Interviewer: How does a binder grip a helical surface where greasy side chains lie among amides, charges and exposed backbone? Covering the greasy parts pays, but polar groups stripped of water need new partners. That is the problem posed by this DUF1722 domain-containing protein from Carnobacterium.

The target sequence is: MTESKRTIHEIQKEWGQFKYLVMAHSQQHYNQIRLLFKESCDLVESYVDFKRLVGEALAVEQTIGSFSNAVQHVWGYFKKIATNEEKLTFQRKLFDYQAGMASSEILVTYLRKLTIHYEIPYLLSSFFLFPQDS

The starting minibinder, of 89 residues, is: MANGFFDEEDGREFLRLQVESGREFYELGKDDEELIRKMFAAQLSIFFGDLRNRELAEDLARELKEIVADSEEAQRILREVAEELRRER

Modelled complex:
């Protein structure tokens, strides 16, 4: 039945879209969602719990640590393809943010630019970089 | 001890990310002492302040000392920054 496989793939895709956004707010909720999909056999109940956990995660206030963790995981997509100038620019912006000298938006804006430039499919669909309009 | 933000495995992964970030930055910008001081302050303050995890903060300080082993000035700056952050709790 190809329809059930698409439903599973659609749920996994949606988790991928929320992954870094959830991580930026709460590593604890990120871990809970991973465990949910690893251990659950009932897809309908798992999806309901997934949506609840995402909502709870997004209500947690971001910290410098939680946001840095997400941004640095996203940076992993660029480490093998970025130029030295791009690497230095990222690191300067990261340290400025961590030191309280710049807002988190300076990092998201830069990573969004790189994602578009390098056409990274997984990141182009990530709500962390390209928020939902609805 | 890991705090409630990171369990032990998550804390070690985050530490690995900071060490890797510090290594890349030092290799690219090691002639600029102001930038090196900014790096130490930024990275260590997350562990001493935001995460309040002294064990991981001290592990990071040891890794940073290894990274900058070729520069007495960078090592001195590292010690100064770490000592200041230890006093701030």
């Amino acid at each position: 039945m190809t329809e059930s496989k698409r439903t599973i793939h659609e749920i996994q895709k949606e988790w991928g879209q929320f992954k870094y956004l959830v991580m930026a707010h709460s590593q604890q909720h990120y871990n809970q969602i991973r465990l949910l999909f690893k251990e659950s056999c009932d897809l309908v109940e798992s999806y309901v719990d997934f949506k609840r956990l995402v909502g709870e995660a997004l209500a947690v206030e971001q910290t410098i640590g939680s946001f840095s963790n997400a941004v640095q995981h996203v940076w992993g997509y660029f480490k093998k393809i970025a130029t030295n100038e791009e690497k230095l620019t990222f690191q300067r912006k990261l340290f400025d943010y961590q030191a309280g000298m710049a807002s988190s938006e300076i990092l998201v804006t830069y990573l969004r630019k790189l994602t578009i430039h390098y056409e990274i499919p997984y990141l182009l669909s990530s709500f962390f970089l390209f928020p939902q309009d609805s | 001890m890991a705090n409630g933000f990171f369990d032990e495995e998550d804390g070690r992964e985050f530490l690995r990310l900071q060490v890797e970030s510090g290594r890349e930055f030092y290799e690219l910008g090691k002639d600029d002492e102001e930038l090196i001081r900014k790096m130490f302050a930024a990275q260590l303050s997350i562990f001493f302040g935001d995460l309040r995890n002294r064990e991981l903060a001290e592990d990071l300080a040891r890794e940073l000392k290894e990274i900058v082993a070729d520069s007495e000035e960078a090592q001195r700056i590292l010690r100064e920054v770490a000592e200041e952050l230890r006093r701030e709790r």

Designer: All structures and binding outcomes discussed here are computational predictions, not measurements. Replacements are always in the binder, and the partners they touch belong to the target. Each round is compared with the parent sequence, the best design so far.

Interviewer: Round one makes Phe25→Arg, Ala42→Val and Asp50→Asn. Phe25 lies against target Leu88, Gln91 and Phe95, Ala42 meets Phe95, and Asp50 hydrogen-bonds to the Gly65 backbone. What happens?

Designer: A large predicted loss, so the parent sequence stays. No reliable binding arrangement emerges. Arginine may suit that greasy patch poorly, but simultaneous replacements cannot be judged separately.

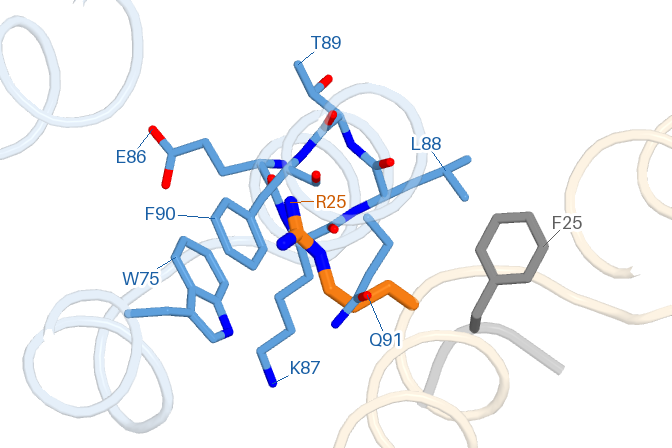
Phe25→Arg overlaid on the parent pose, with the old side chain gray, the new one orange, and target residues including Leu88 and Gln91 blue. Each close-up shows one of several predicted models, with close polar atoms joined by dashes; the discussion ignores those that don't recur across predictions.

Interviewer: What about Phe6→Leu, Glu20→Ile and Leu35→Lys? Phe6 touches target Gln27 and Asn69, Glu20 forms a salt bridge with Lys79, and Leu35 rests on Arg92.

Designer: They are predicted to impair binding severely. The complex is uncertain, but isoleucine cannot keep the salt bridge, and lysine might repel target Arg92.

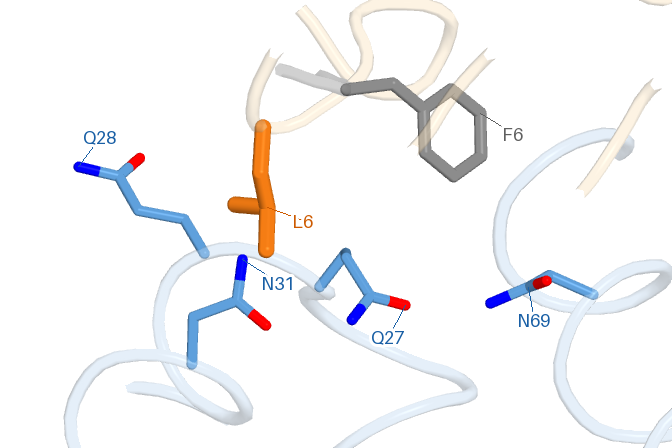
Phe6→Leu overlaid on the parent pose, near target Gln27 and Asn69.

Interviewer: Round three combines Glu20→Asp, Leu28→Phe and Ile46→Met. Glu20 pairs with target Lys79, Leu28 contacts Asn84, Lys87 and Leu88, and Ile46 meets Ile64 and Gln98.

Designer: This is expected to be a much weaker binder, with no dependable placement. Charge and greasiness are preserved, which suggests that reach and shape matter.

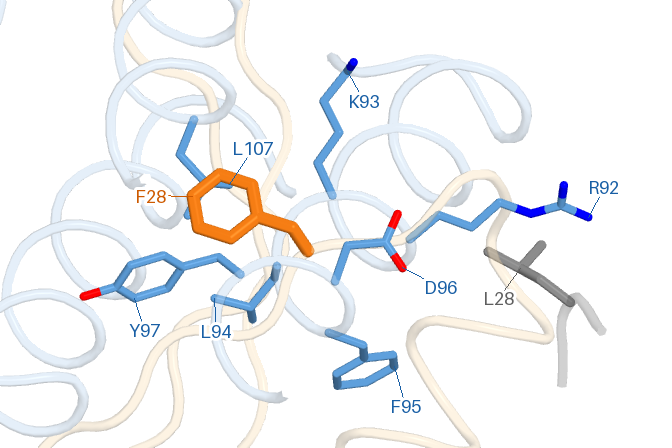
Leu28→Phe superimposed on the parent pose, with target Arg92, Phe95 and Asp96.

Interviewer: And Asp10→Tyr, Glu24→Gln and Asp50→Gln? Asp10 touches target Gln27 and hydrogen-bonds to Asn31, Glu24 bonds to Gln91, and Asp50 to the Gly65 backbone.

Designer: The set is predicted to be strongly deleterious. Tyr10 only grazes target Gln27, while Gln24 keeps the Gln91 bond and Gln50 bonds to the Ile64 and Gly65 backbone. Elsewhere, Leu17 gains contact with target Gln72, but Phe25 loses Leu88 and Gln91. The missing Asn31 bond may contribute, though these mixed changes hardly explain so large a drop.

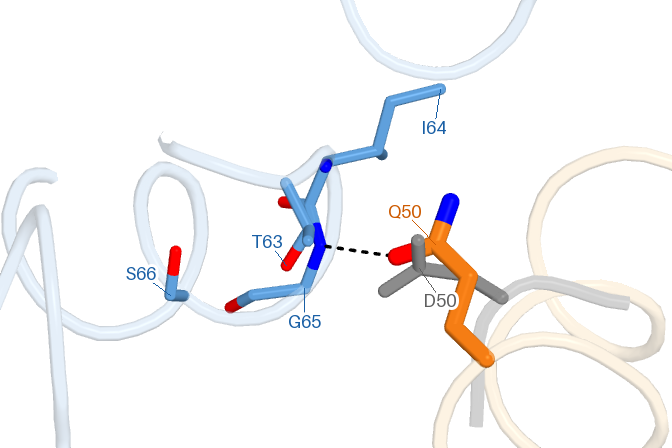
Asp50→Gln beside target Thr63, Ile64 and Gly65.

Interviewer: Round five brings Leu17→Val, Gln18→Met and Asp50→Ser. Leu17 brushes target Asn69, Gln72 and His73, Gln18 hydrogen-bonds to Gln72, and Asp50 to the Gly65 backbone.

Designer: The predicted loss is large, and the binder's position is unresolved. Methionine lacks glutamine's amide, and serine may be too short to reach the target backbone.

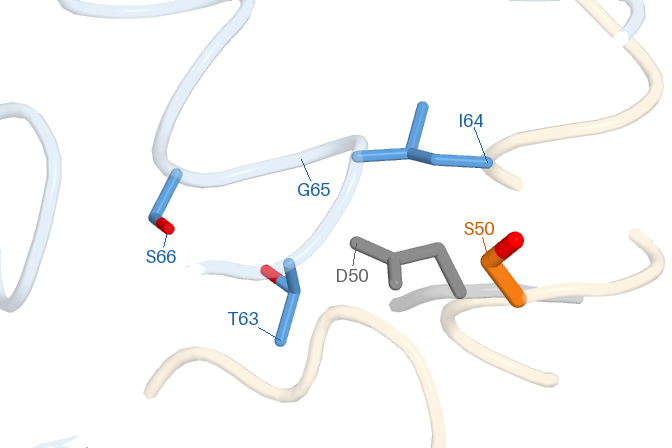
Asp50→Ser with target Thr63, Ile64 and Gly65.

Interviewer: How do Phe6→Gln, Leu17→Phe and Glu88→Ala fare? Phe6 sits against target Gln27 and Asn69, Leu17 skims the area around Gln72, and Glu88 has no lasting partner.

Designer: They are predicted to impair binding greatly. Without a trustworthy complex, I can only suspect the lost ring at binder position 6 or crowding at 17.

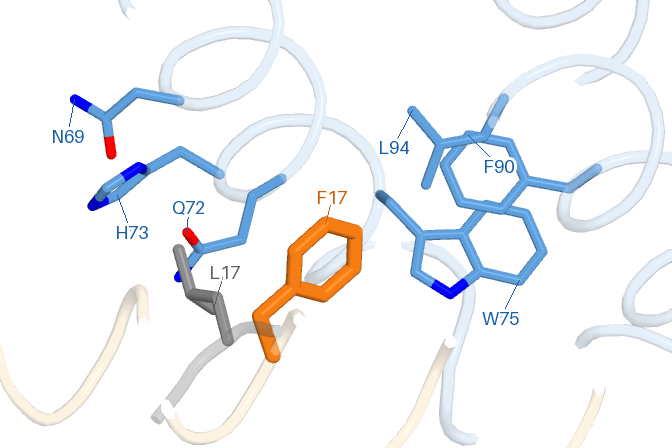
Leu17→Phe near target Asn69, Gln72 and His73.

Interviewer: Round seven has Asp10→Leu, Gln18→Ala and Phe25→Tyr. Asp10 and Gln18 bond to target Asn31 and Gln72 respectively, and Phe25 covers Leu88, Gln91 and Phe95.

Designer: A much weaker binder is expected, and no clear docking emerges. Neither leucine nor alanine can make side-chain hydrogen bonds, and tyrosine's hydroxyl may be costly to bury.

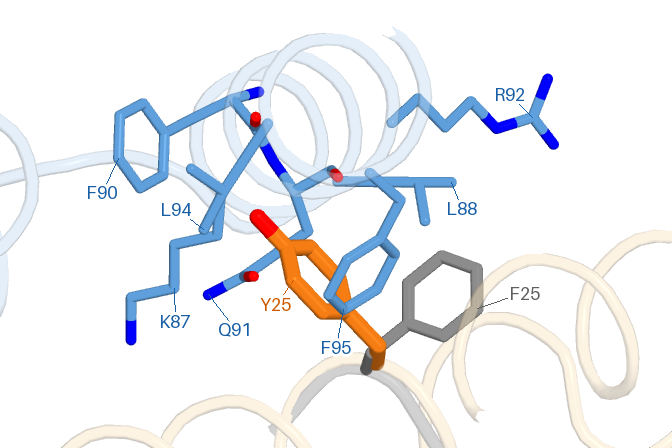
Phe25→Tyr overlaid on the parent pose, with target Leu88, Gln91 and Phe95.

Interviewer: Next come Leu17→Asp, Glu24→Ile and Leu28→Glu. Leu17 lightly touches target Gln72 and its neighbours, Glu24 bonds to Gln91, and Leu28 meets Asn84, Lys87 and Leu88.

Designer: Together they are predicted to be highly deleterious. The new contacts are unclear, but both leucines become carboxylates, which may resist giving up their water.

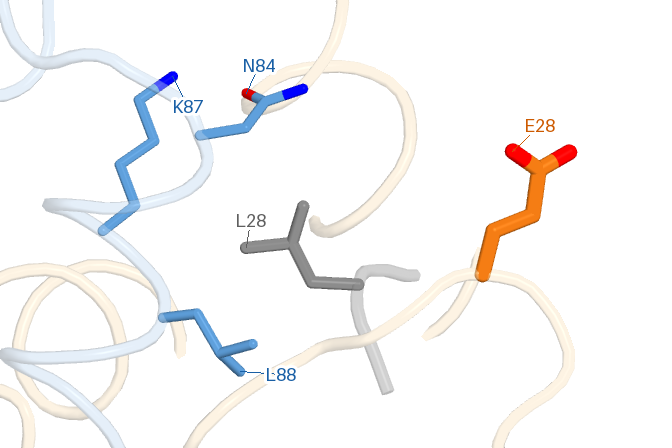
Leu28→Glu laid onto the parent pose, beside target Asn84, Lys87 and Leu88.

Interviewer: Round nine makes Gln18→Asn, Glu24→Ala and Gln43→Tyr. The old residues contact target Gln72, Gln91 and Phe95, in that order.

Designer: That gives a steep predicted loss and no credible complex. Asparagine may fall short of target Gln72, or tyrosine may crowd Phe95.

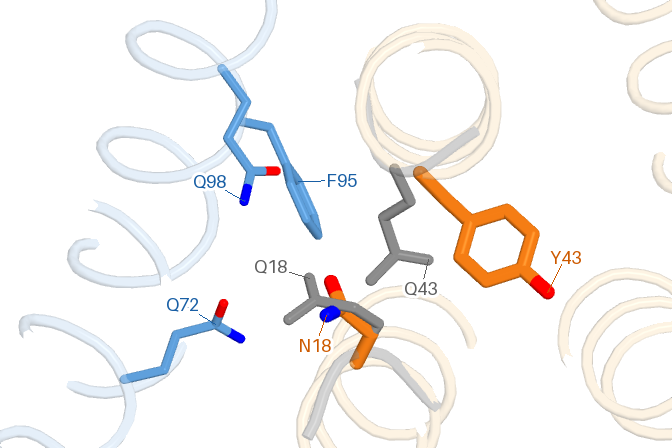
Gln18→Asn and Gln43→Tyr overlaid on the parent pose, with target Gln72, Phe95 and Gln98.

Interviewer: What of Phe5→Trp, Phe14→Met and Leu28→Ala? Phe5 lies on target Gly65 and Ser66, Phe14 on Ser68 and Asn69, and Leu28 on the Leu88 patch.

Designer: They are predicted to impair binding sharply, leaving the arrangement uncertain. Flexible methionine may substitute poorly for a flat ring, and alanine offers less packing surface than leucine.

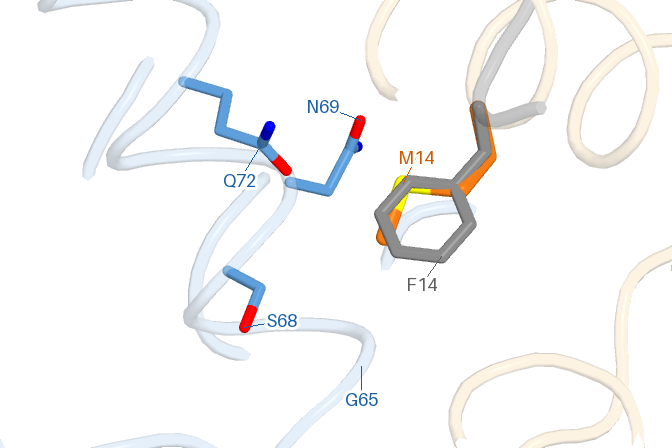
Phe14→Met near target Gly65, Ser68 and Asn69.

Interviewer: Round eleven combines Asp10→Thr, Leu28→Gln and Ala42→Thr. Asp10 contacts target Gln27 and Asn31, Leu28 the Leu88 patch, and Ala42 the Phe95 ring.

Designer: This is expected to be a far weaker binder. It cannot be placed reliably, perhaps because polar groups would now face greasy target side chains.

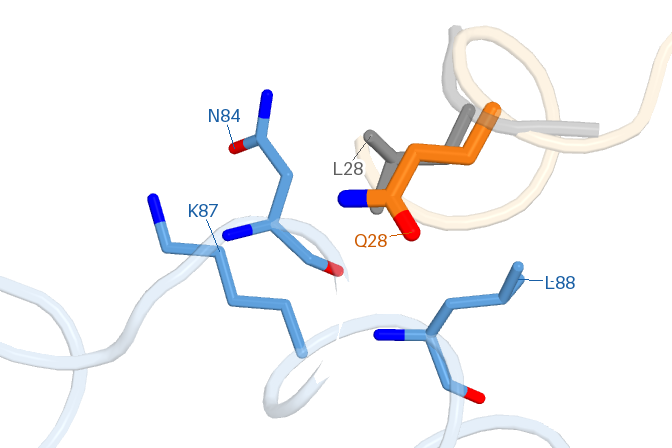
Leu28→Gln superimposed on the parent pose, with target Asn84, Lys87 and Leu88.

Interviewer: And Asp7→Ala, Glu24→Asp and Phe25→Gln? Asp7 just reaches target Asn31, Glu24 bonds to Gln91, and Phe25 covers Leu88, Gln91 and Phe95.

Designer: A heavy predicted loss, with no settled geometry. Removing hydrophobic cover from target Phe95 is one plausible cause. The starting design is still the parent sequence.

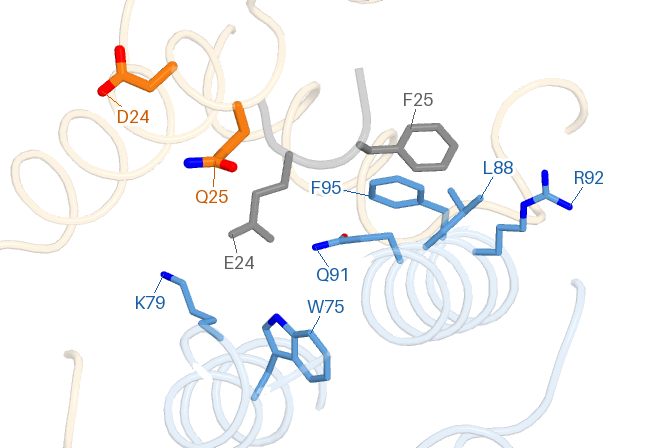
Phe25→Gln and Glu24→Asp overlaid on the parent pose, near target Leu88, Gln91 and Phe95.

Interviewer: Round thirteen has Met39→Val, Ala42→His and Asp50→Gln. Met39 and Ala42 both touch target Phe95, while Asp50 bonds to the Gly65 backbone.

Designer: The combination is predicted to be very deleterious. Val39 keeps target Phe95 and His42 bonds to the Gln98 backbone, but Gln50 merely brushes Ile64 and Gly65. Binder Lys38 also loses its salt bridge to target Asp96. Those lost polar interactions may outweigh the additions.

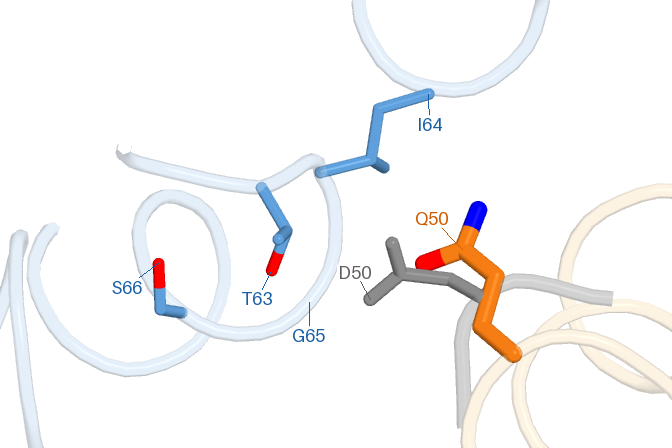
Asp50→Gln alongside target Ile64, Gly65 and Ser66.

Interviewer: What about Asp10→Gly, Glu24→Ile and Phe48→Trp? Asp10 contacts target Gln27 and Asn31, Glu24 bonds to Gln91, and Phe48 has no consistent partner.

Designer: They are predicted to improve binding, and all three enter the parent sequence. Gly10 only grazes target Gln27, Ile24 rests against Gln91, and Trp48 still has no steady partner. Binder Asp7 now bonds to target Asn31, Glu9 forms a salt bridge with Arg34, and Phe14 reaches Gly65. Meanwhile Phe5 loses target Gly65, and Phe25 loses Leu88 and Gln91.

Glycine may give its neighbours room to engage, though no replacement is isolated. Ile24 also appears in round eight's predicted loss, so it guarantees nothing alone.

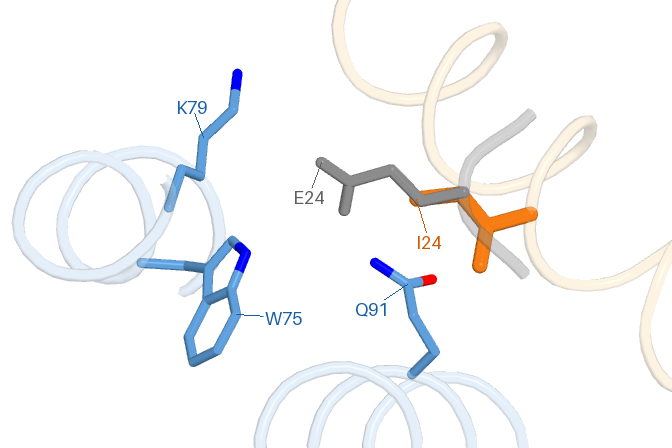
Glu24→Ile with target Trp75, Lys79 and Gln91.

Interviewer: Round fifteen makes Asp7→Arg, Phe25→Leu and Asp50→Met. In this parent sequence, Asp7 bonds to target Gln27 and Asn31, Phe25 touches Phe95, and Asp50 meets Thr63 and bonds to the Ile64 and Gly65 backbone.

Designer: The result is a large predicted loss without a convincing complex. Methionine cannot reproduce aspartate's hydrogen bonds, and arginine might be repelled by target Arg34.

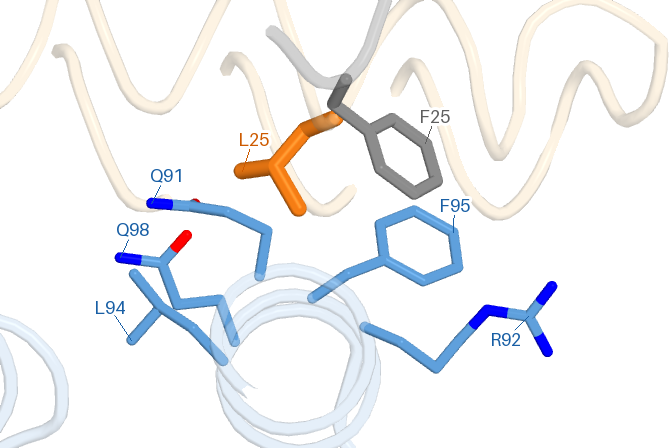
Phe25→Leu near target Gln91, Leu94 and Phe95.

Interviewer: Then Asp7→Asn, Leu35→Ala and Lys38→Glu? Asp7 engages target Gln27 and Asn31, while Leu35 and Lys38 both lean on Phe95.

Designer: A much weaker binder is expected, so the parent sequence holds. The contacts are uncertain, but shorter side chains may uncover target Phe95, and Glu38 could repel target Asp96.

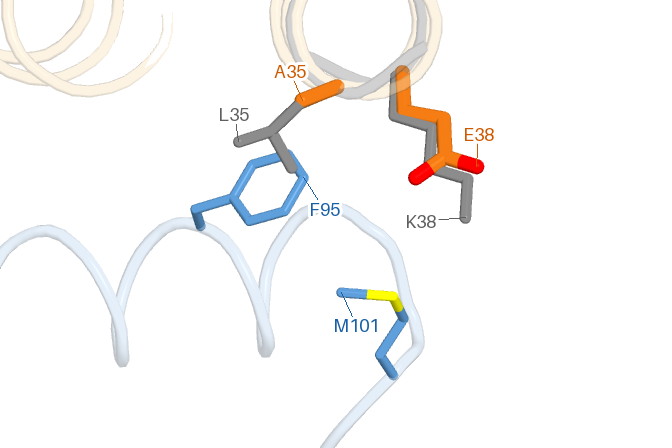
Lys38→Glu and Leu35→Ala overlaid on the parent pose, with target Phe95 and Met101.

Interviewer: Round seventeen brings Phe5→Asn, Phe25→Leu and Met39→Ile. Phe5 now only skims target Gln27, Gln28 and Thr63, while Phe25 and Met39 contact Phe95.

Designer: This set is predicted to be beneficial and is carried forward. Asn5 makes backbone-to-backbone hydrogen bonds with target Gln27 and Gln28, Leu25 touches Gln91 as well as Phe95, and Ile39 keeps Phe95. Asparagine may favor a loop shape that presents its backbone. Since Leu25 is tolerated here, round fifteen's predicted loss more likely stems from replacing Asp7 or Asp50.

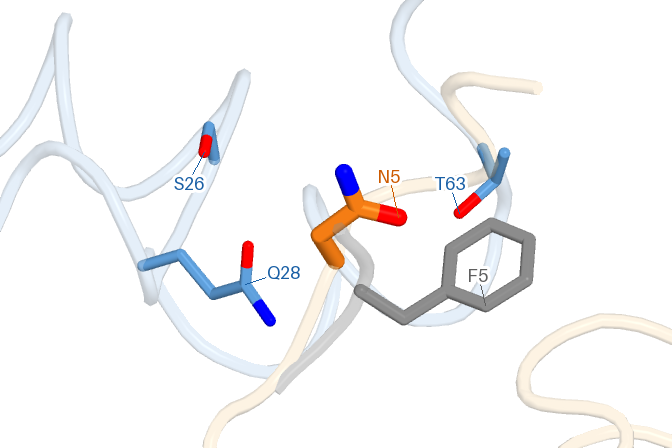
Phe5→Asn beside target Ser26, Gln28 and Thr63.

Interviewer: How about Gly4→Gln, Asp7→Arg and Ile46→Val? Gly4 has no regular partner, Asp7 bonds to target Gln27 and Asn31, and Ile46 sits against Ile64 and Gln98.

Designer: They are predicted to impair binding severely and are not kept. No reliable complex emerges. Arg7 again accompanies a loss, making the charge reversal suspect, although reduced packing or a stiffer loop could contribute.

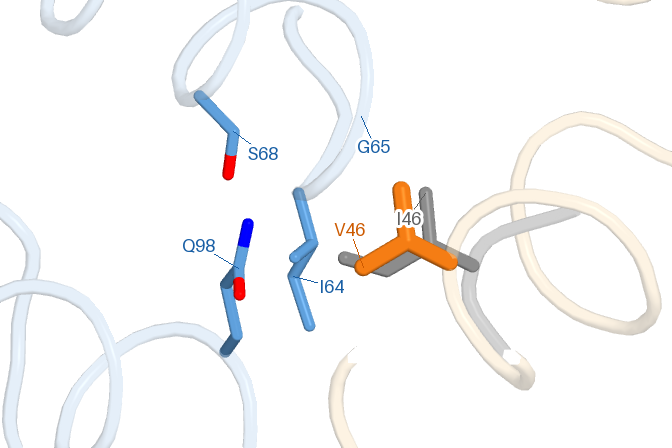
Ile46→Val with target Ile64, Gly65 and Gln98.

Interviewer: Which design is best overall?

Designer: The one from round seventeen, expected to be a far stronger binder than the start. It carries Phe5→Asn, Asp10→Gly, Glu24→Ile, Phe25→Leu, Met39→Ile and Phe48→Trp.

Its sequence is: MANGNFDEEGGREFLRLQVESGRILYELGKDDEELIRKIFAAQLSIFWGDLRNRELAEDLARELKEIVADSEEAQRILREVAEELRRER

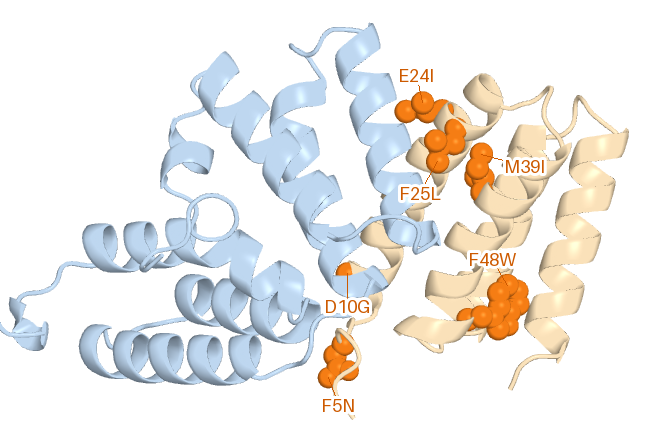
The final complex, with the target pale blue, the binder pale orange, and side chains that differ from the start as orange spheres.

Interviewer: So what does this target want from a binder?

Designer: The predictions favor aliphatic cover for target Phe95, supplied by binder Leu25, Leu35, Ile39 and Lys38. Nearby, Ile24 meets target Gln91, small Ala42 fits against Gln98 and Ala99, and Ile46 against Ile64 and Gln98. The binder's Phe6 and Phe14 rings lie over target Gly65 and Asn69, and Leu17 over Gln72 and His73.

They also favor well-matched polar partners. Binder Asp50 bonds to the target's Ile64 and Gly65 backbone, Gln18 to Gln72 and Gln98, and Ser21 to Gln91. Binder Glu9 and Glu20 pair with target Arg34 and Lys79 respectively. The binder's Asn5 and Asp7 hold the target's Gln27 to Asn31 stretch, perhaps helped by having glycine at binder position 10.

Because replacements come in groups, the warnings are inferences. In the binder, the predictions disfavor replacing Asp7, Gln18, Glu20 or Asp50, even with close relatives. They also argue against removing the Phe6 or Phe14 rings, enlarging Ala42, reshaping Leu17, Leu28 or Ile46, and putting polar side chains at positions 25 or 35.